Engineer: The target is a chemotaxis protein from Oenococcus, possibly just one domain of it.

Target sequence: MKPVKPQQFALGLQDFLKKIDQINTKVSPSYSELKKFLDSDQLPDLSDSKFKNIAAEFMDANEQYQQAVDNLKGLSAPVHLIGLKMNLVAYFQDYVNATKDMTNSLNLDKKSVDLAKFSQSEKDQDDLMHKVNRNVNRILMSRGLQG

Starting minibinder: FIPGRLQIHIFKLMLVQLREYVKERKEAGELDKEDVRAKAKKALNSLNPKSEDVREELQRLYEEFLEELDKVN

Predicted starting complex, target first:
Amino acid sequence: MKPVKPQQFALGLQDFLKKIDQINTKVSPSYSELKKFLDSDQLPDLSDSKFKNIAAEFMDANEQYQQAVDNLKGLSAPVHLIGLKMNLVAYFQDYVNATKDMTNSLNLDKKSVDLAKFSQSEKDQDDLMHKVNRNVNRILMSRGLQG
Amino acid sequence: FIPGRLQIHIFKLMLVQLREYVKERKEAGELDKEDVRAKAKKALNSLNPKSEDVREELQRLYEEFLEELDKVN
């Protein structure tokens, strides 16, 4: 029944954003490398071991993103920010699911990629990250954090 | 997996915490503005912007905070 202090919530949100930024920084080189080969139609030139390493990095990012959103669900929010936090959780869970769709577009046995699924997951990730960013900005502009 | 504007949000949250720190130190009669400037610079330097527009916005927020700090009595 104790009120959650805005600064406590701000620290938890900062930790969440730092974690997802760290995950993205770690996985982005693997995504960029795969994307380069796919866009140039050169996937056969990517070694089997490199393709498997890329898939492993994607799976690790999926797991870390899921842990991050699960931790965010447990973060207590001030009463007037509960709705915005729950929207952030929902959008970021959808973002995590889109990243899993990209991982699932990879076929390790055949060294192949379902290009339609890969492209749809790119679009979904971009759209959902815009929604995540808008929701975080609404939280930051709230009088409860600034007051 | 494409980087967004997360570092802008992270820095804004760091500045919220620095503003609270300034308030607490001022109320205690122990505000040291050089200490706060050093903390703000360290916070800015902890970020690694991936694009020029993000770097410029981080710099703008930092300079805005320093101007705000200079006005504190």

Analyst: All structures and binding outcomes here are computed, not measured.

Engineer: The binder's Ile2, in the opening loop, rests against the target's Tyr31. Could I2G cost some predicted grip?

Analyst: No, the modelled grip stays about the same. Glycine only grazes the target's Asn24, so the Tyr31 contact seems dispensable. The starting design remains the incumbent.

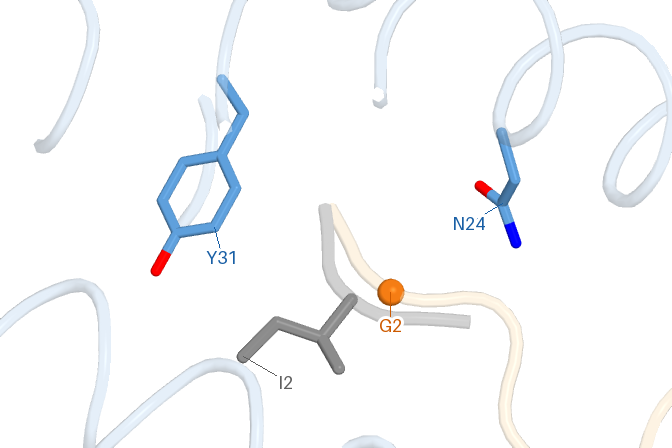
I2G beside target Asn24 and Tyr31, with the old side chain gray, the new one orange and target residues blue. In every panel, a dashed line is a polar contact in that particular model; only those that persist from model to model count as bonds in the text.

Engineer: Gln17, on the binder's first helix, lies against target Leu11. Does Q17W leave predicted binding unchanged?

Analyst: No, it goes down, and Gln17 stays. The variant has no reliable placement on the target; perhaps tryptophan is too bulky here.

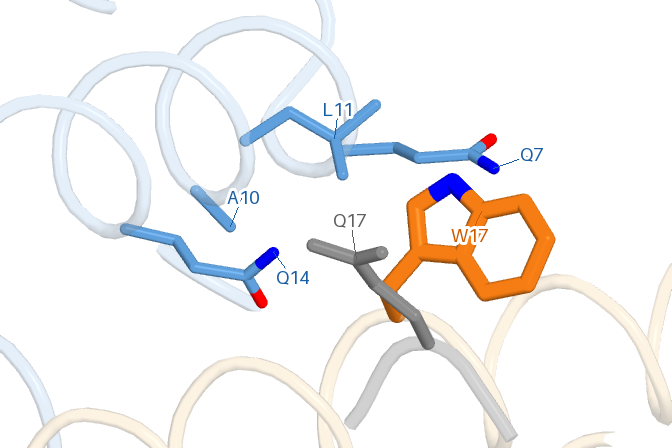
Q17W with target Gln7, Ala10, Leu11 and Gln14.

Engineer: On the same helix, binder Leu13 nestles among the target's Ala10, Leu13, Gln14 and Leu140. How does L13R change affinity?

Analyst: It probably lowers it sharply, so leucine stays. No trustworthy complex emerges, plausibly because a charge is costly to bury in this largely nonpolar patch.

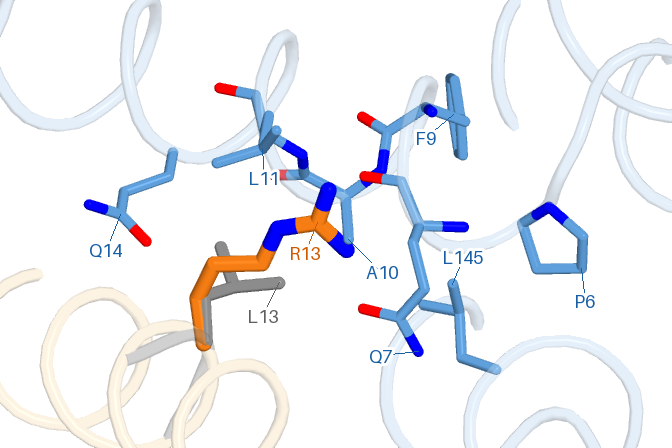
L13R laid onto the earlier design's pose, near target Ala10, Leu11 and Gln14.

Engineer: Binder Met14, next along, only brushes target Gln14 and Lys18. What happens to binding in the M14E variant?

Analyst: It likely goes up, making this the incumbent. Glutamate hydrogen-bonds to target Gln14, as does the backbone of binder Ile10, though binder Leu6 slips off target Asp21. A hydrogen-bond acceptor seems to suit that amide better than methionine does.

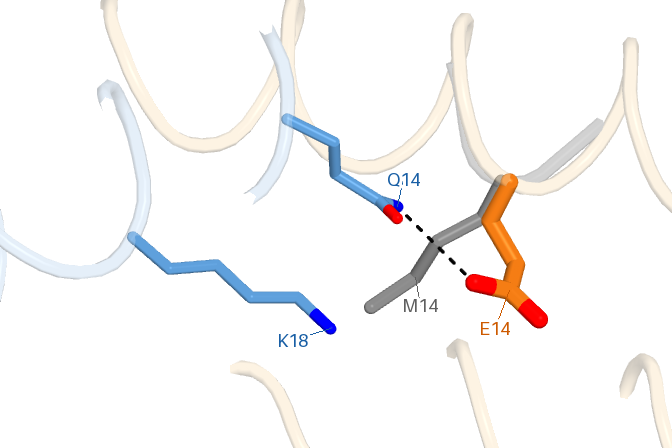
M14E with target Gln14 and Lys18.

Engineer: Binder Ile2 now touches target Asp126 and makes a backbone hydrogen bond to target Asn24. Binder Leu31, in a loop, has no lasting target contact. Would I2G with L31F make a stronger or weaker candidate?

Analyst: Stronger, the prediction suggests, and both are carried forward. Gly2 just skims Asn24, Phe31 stays off the interface, and binder Val16 reaches target Leu145. These contacts hardly explain the gain. I2G was neutral earlier and L31F is untested alone, so neither can take the credit.

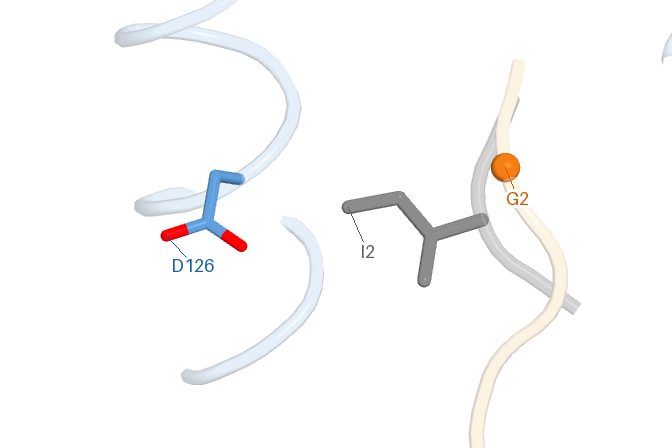
I2G with target Asp126.

Engineer: The binder's loop residue Arg5 grazes target Asn133. Its Ile10, on the first helix, lies against target Leu17 and Lys18, with that backbone bond to Gln14. Could R5L with I10E cost some grip?

Analyst: Yes, the predicted grip loosens greatly, and the pair is dropped. Leu5 settles against Asn133, but Glu10 keeps only Lys18 and sits near the target's negative Asp21. Repulsion and lost nonpolar contact are plausible causes, though the replacements are not separated.

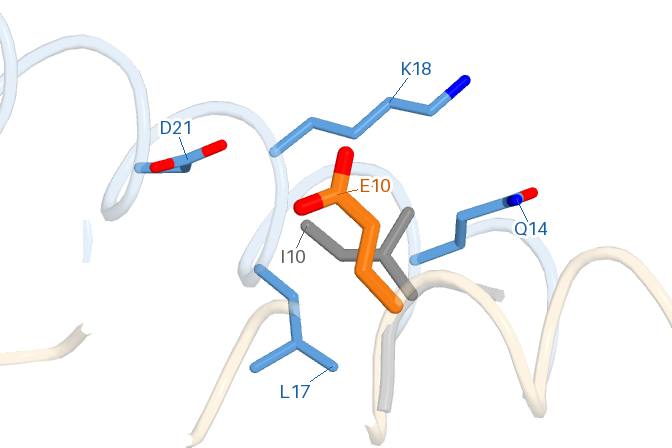
I10E with target Gln14, Leu17, Lys18 and Asp21.

Engineer: Binder Leu13 still sits among target Ala10, Leu13, Gln14 and Leu140. Does L13F leave predicted binding unchanged?

Analyst: Yes, essentially, so the incumbent stands. The ring keeps those partners and adds target Leu17 and Val136, while binder His9 trades target Leu140 for Asn133. The patch apparently accepts a larger nonpolar group without rewarding it.

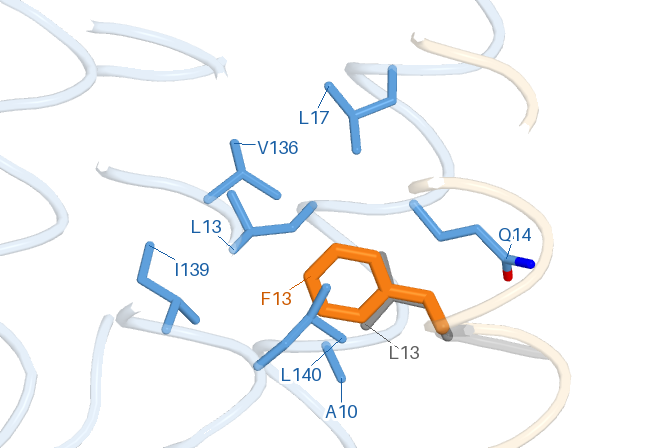
L13F with target Ala10, Leu13, Gln14, Leu17, Val136 and Leu140.

Engineer: How does I10F change affinity, given binder Ile10's contacts with target Gln14, Leu17 and Lys18?

Analyst: It probably lowers it a great deal, and isoleucine stays. The variant cannot be placed with confidence. Phenylalanine is nonpolar too, so size or shape may be the obstacle.

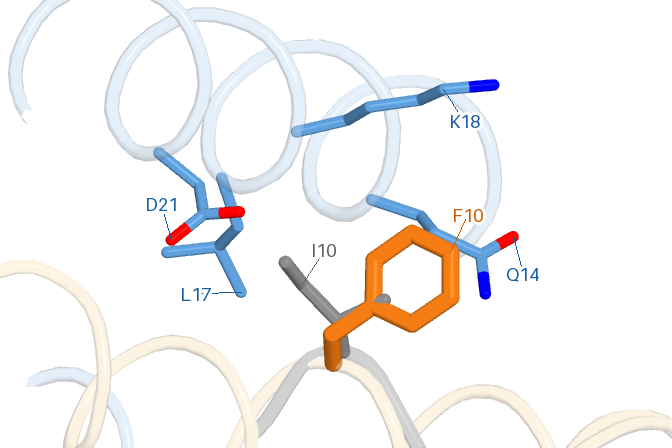
I10F with target Gln14, Leu17, Lys18 and Asp21.

Engineer: With the same isoleucine and neighbours, what happens to binding in the I10P variant?

Analyst: It likely falls steeply, leaving the incumbent in place. Proline keeps isoleucine's contacts, but hydrogen bonds vanish from binder Gln7 to target Asp21 and from binder Gln17 to target Gln14. Lacking a backbone amide hydrogen, proline may distort the helix that positions them.

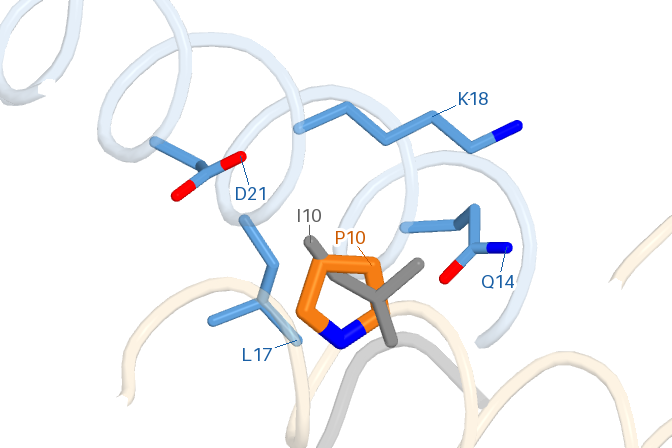
I10P with target Gln14, Leu17, Lys18 and Asp21.

Engineer: Binder His9, also on the first helix, hydrogen-bonds to target Asn133 and touches Val136 and Leu140. Would H9L be a stronger or weaker candidate?

Analyst: Stronger, by prediction, and it becomes the incumbent. Leucine fits against the target's Leu17, Asn133 and Val136. Nonpolar contact between those helices seems worth more than histidine's hydrogen bond.

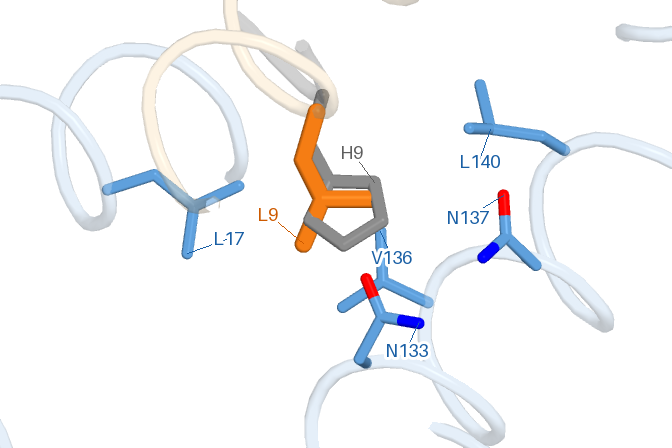
H9L with target Leu17, Asn133, Val136, Asn137 and Leu140.

Engineer: Binder Leu9 now bridges target Leu17, Asn133 and Val136, while the loop residue Gly4 has no regular partner. Could G4S with L9P cost some grip?

Analyst: Yes, the modelled grip loosens, so neither is kept. Ser4 brushes target Asp21 and Asn24, Pro9 loses Asn133, and binder Lys12 loses its hydrogen bond to target Asn137. Proline may unsettle the helix, but serine could contribute.

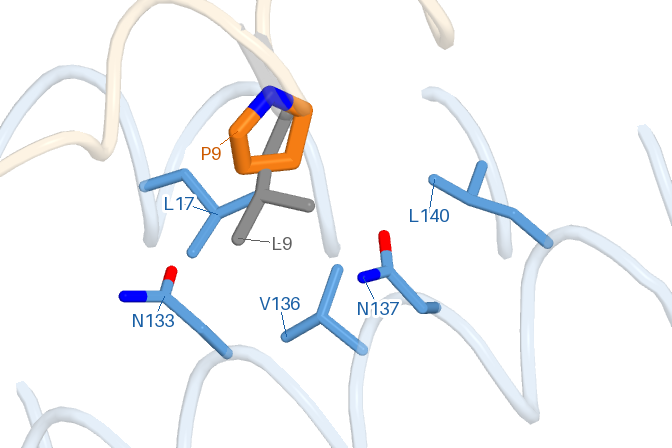
L9P with target Leu17, Asn133, Val136, Asn137 and Leu140.

Engineer: The binder's terminal Phe1 sits among target Val27, Tyr31, Phe58, Tyr65, Thr99 and Met102, its backbone hydrogen-bonded to Tyr95 and Gln125. Binder Gly2 skims target Asn24. Does F1Y with G2D leave predicted binding unchanged?

Analyst: No, it goes down, and both are discarded. Tyr1 loses Phe58 and the Tyr95 bond, Asp2 finds no stable partner, and binder Leu6 and Gln7 leave target Asp21. The hydroxyl may fit this mostly nonpolar pocket poorly, or the new charge may displace the loop.

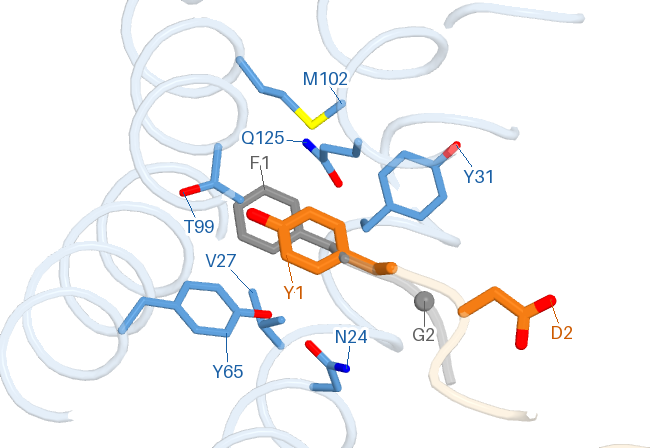
F1Y and G2D with target Asn24, Val27, Tyr31, Tyr65, Thr99, Met102 and Gln125.

Engineer: Binder Phe1 occupies that pocket, and binder Leu13 covers the patch around target Ala10 and Leu140. How does F1I with L13P change affinity?

Analyst: It probably lowers it drastically, and the incumbent holds. No dependable arrangement is found. Isoleucine might underfill the pocket and proline might kink the helix; either could be responsible.

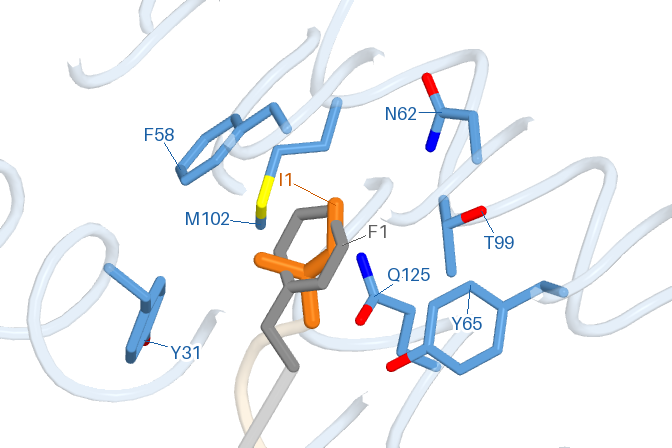
F1I with target Tyr31, Phe58, Tyr65, Thr99 and Met102.

Engineer: Lys41, on the binder's second helix, makes no persistent target contact. What happens to binding in the K41R variant?

Analyst: It likely stays put, and lysine remains. Arginine keeps the charge and is also clear of the target, so little change is expected.

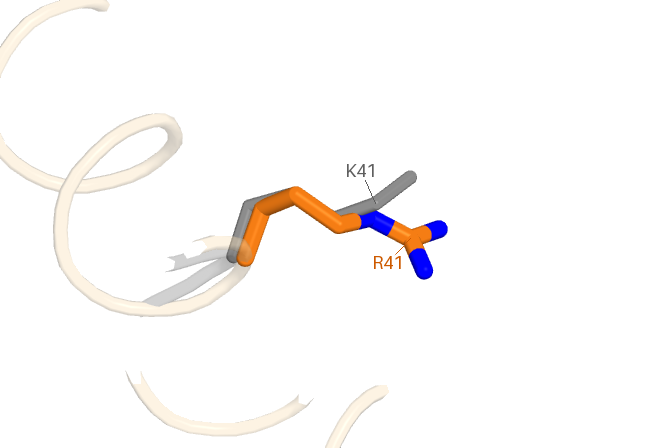
K41R, with no target residue close enough to draw.

Engineer: Binder Gln17 now hydrogen-bonds to target Gln14. Would Q17H be a stronger or weaker candidate?

Analyst: Neither; it is predicted to be about equivalent, so glutamine stays. Histidine preserves the bond and touches target Ala10 and Leu11, while binder Leu9 loses target Leu17. A modest polar ring apparently fits where tryptophan may not.

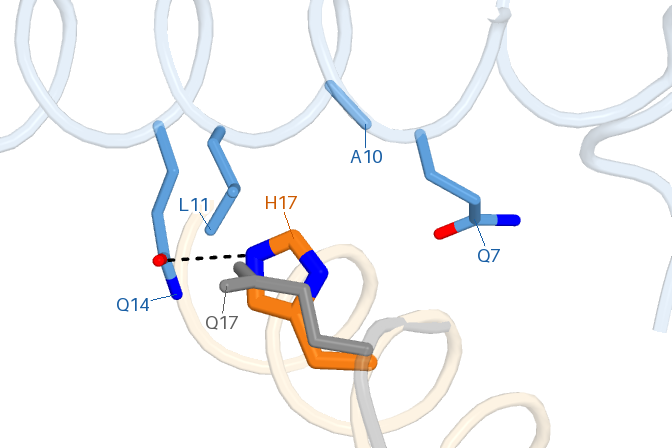
Q17H with target Gln7, Ala10, Leu11 and Gln14.

Engineer: On the first helix, binder Lys12 bonds to target Asn137 and leans on Leu140, while binder Leu13 meets target Ala10, Leu13, Gln14 and Leu140. Could K12A with L13A cost some grip?

Analyst: Yes, the computed grip loosens, and the pair is set aside. Ala12 loses the hydrogen bond and scarcely reaches Leu140; Ala13 keeps only Gln14 and Leu140. Methyl groups seem too short to cover this surface, though each one's share is unknown.

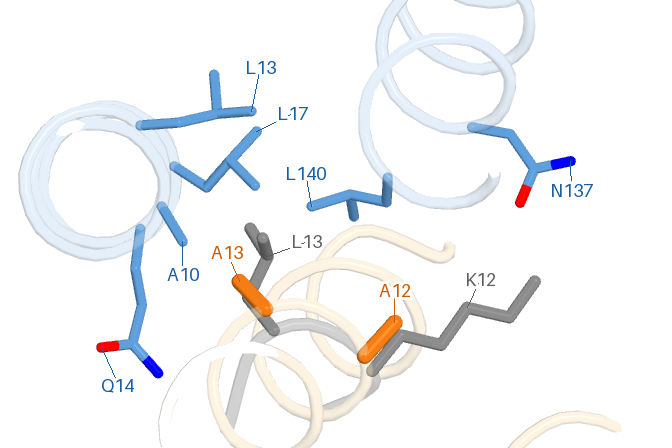
K12A and L13A with target Ala10, Leu13, Gln14, Asn137 and Leu140.

Engineer: Asp70, on the binder's third helix, has no steady partner on the target. Does D70E leave predicted binding unchanged?

Analyst: Yes, near enough, and it is not adopted. Glutamate presumably just offers the same charge away from the interface.

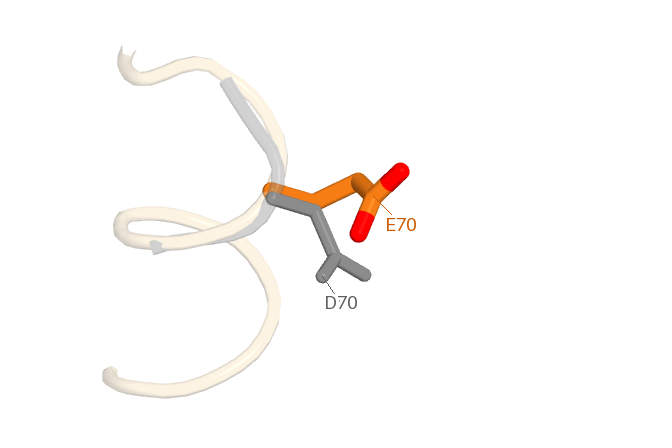
D70E, with no target residue nearby to draw.

Engineer: Which design is best overall?

Analyst: The incumbent carrying I2G, H9L, M14E and L31F. It is predicted to bind far better than the start, with a confidently modelled interface.

Its sequence: FGPGRLQILIFKLELVQLREYVKERKEAGEFDKEDVRAKAKKALNSLNPKSEDVREELQRLYEEFLEELDKVN

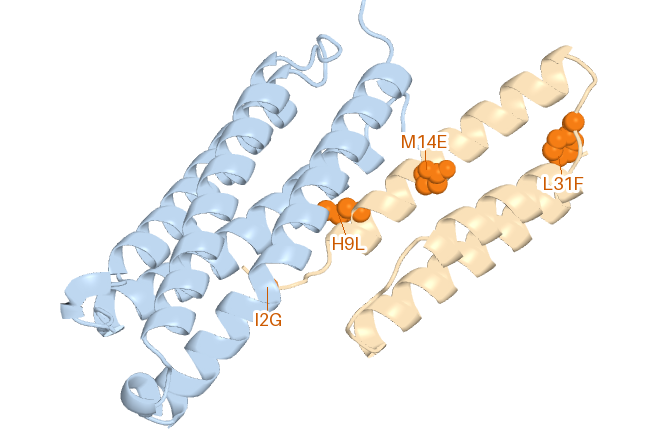
The final complex, with the target pale blue, the binder pale orange and side chains that differ from the start as orange spheres.

Engineer: What does this target want from a binder?

Analyst: The predictions favor an interface built from the binder's tip and first helix. Phe1 fills the target's aromatic-lined pocket, though it is only ever replaced alongside another residue. On the helix, they favor leucine at position 9 against target Leu17 and Val136, isoleucine at 10 against target Leu17 and Lys18, and leucine or phenylalanine at 13 near target Ala10 and Leu140.

Around that nonpolar core, they favor hydrogen bonds to target Gln14 from glutamate at 14 and glutamine or histidine at 17. Binder Gln7 and Lys12 add bonds to target Asp21 and Asn137, and binder Leu6 and Glu20 rest on target Ile20 and Gln7 respectively, though none of these is tested alone.

They disfavor arginine at 13, phenylalanine or proline at 10, and tryptophan at 17. Paired replacements also caution against an acid at 10, prolines at 9 or 13, and trimming 12 and 13 to alanine. Conservative swaps away from the interface offer no predicted gain.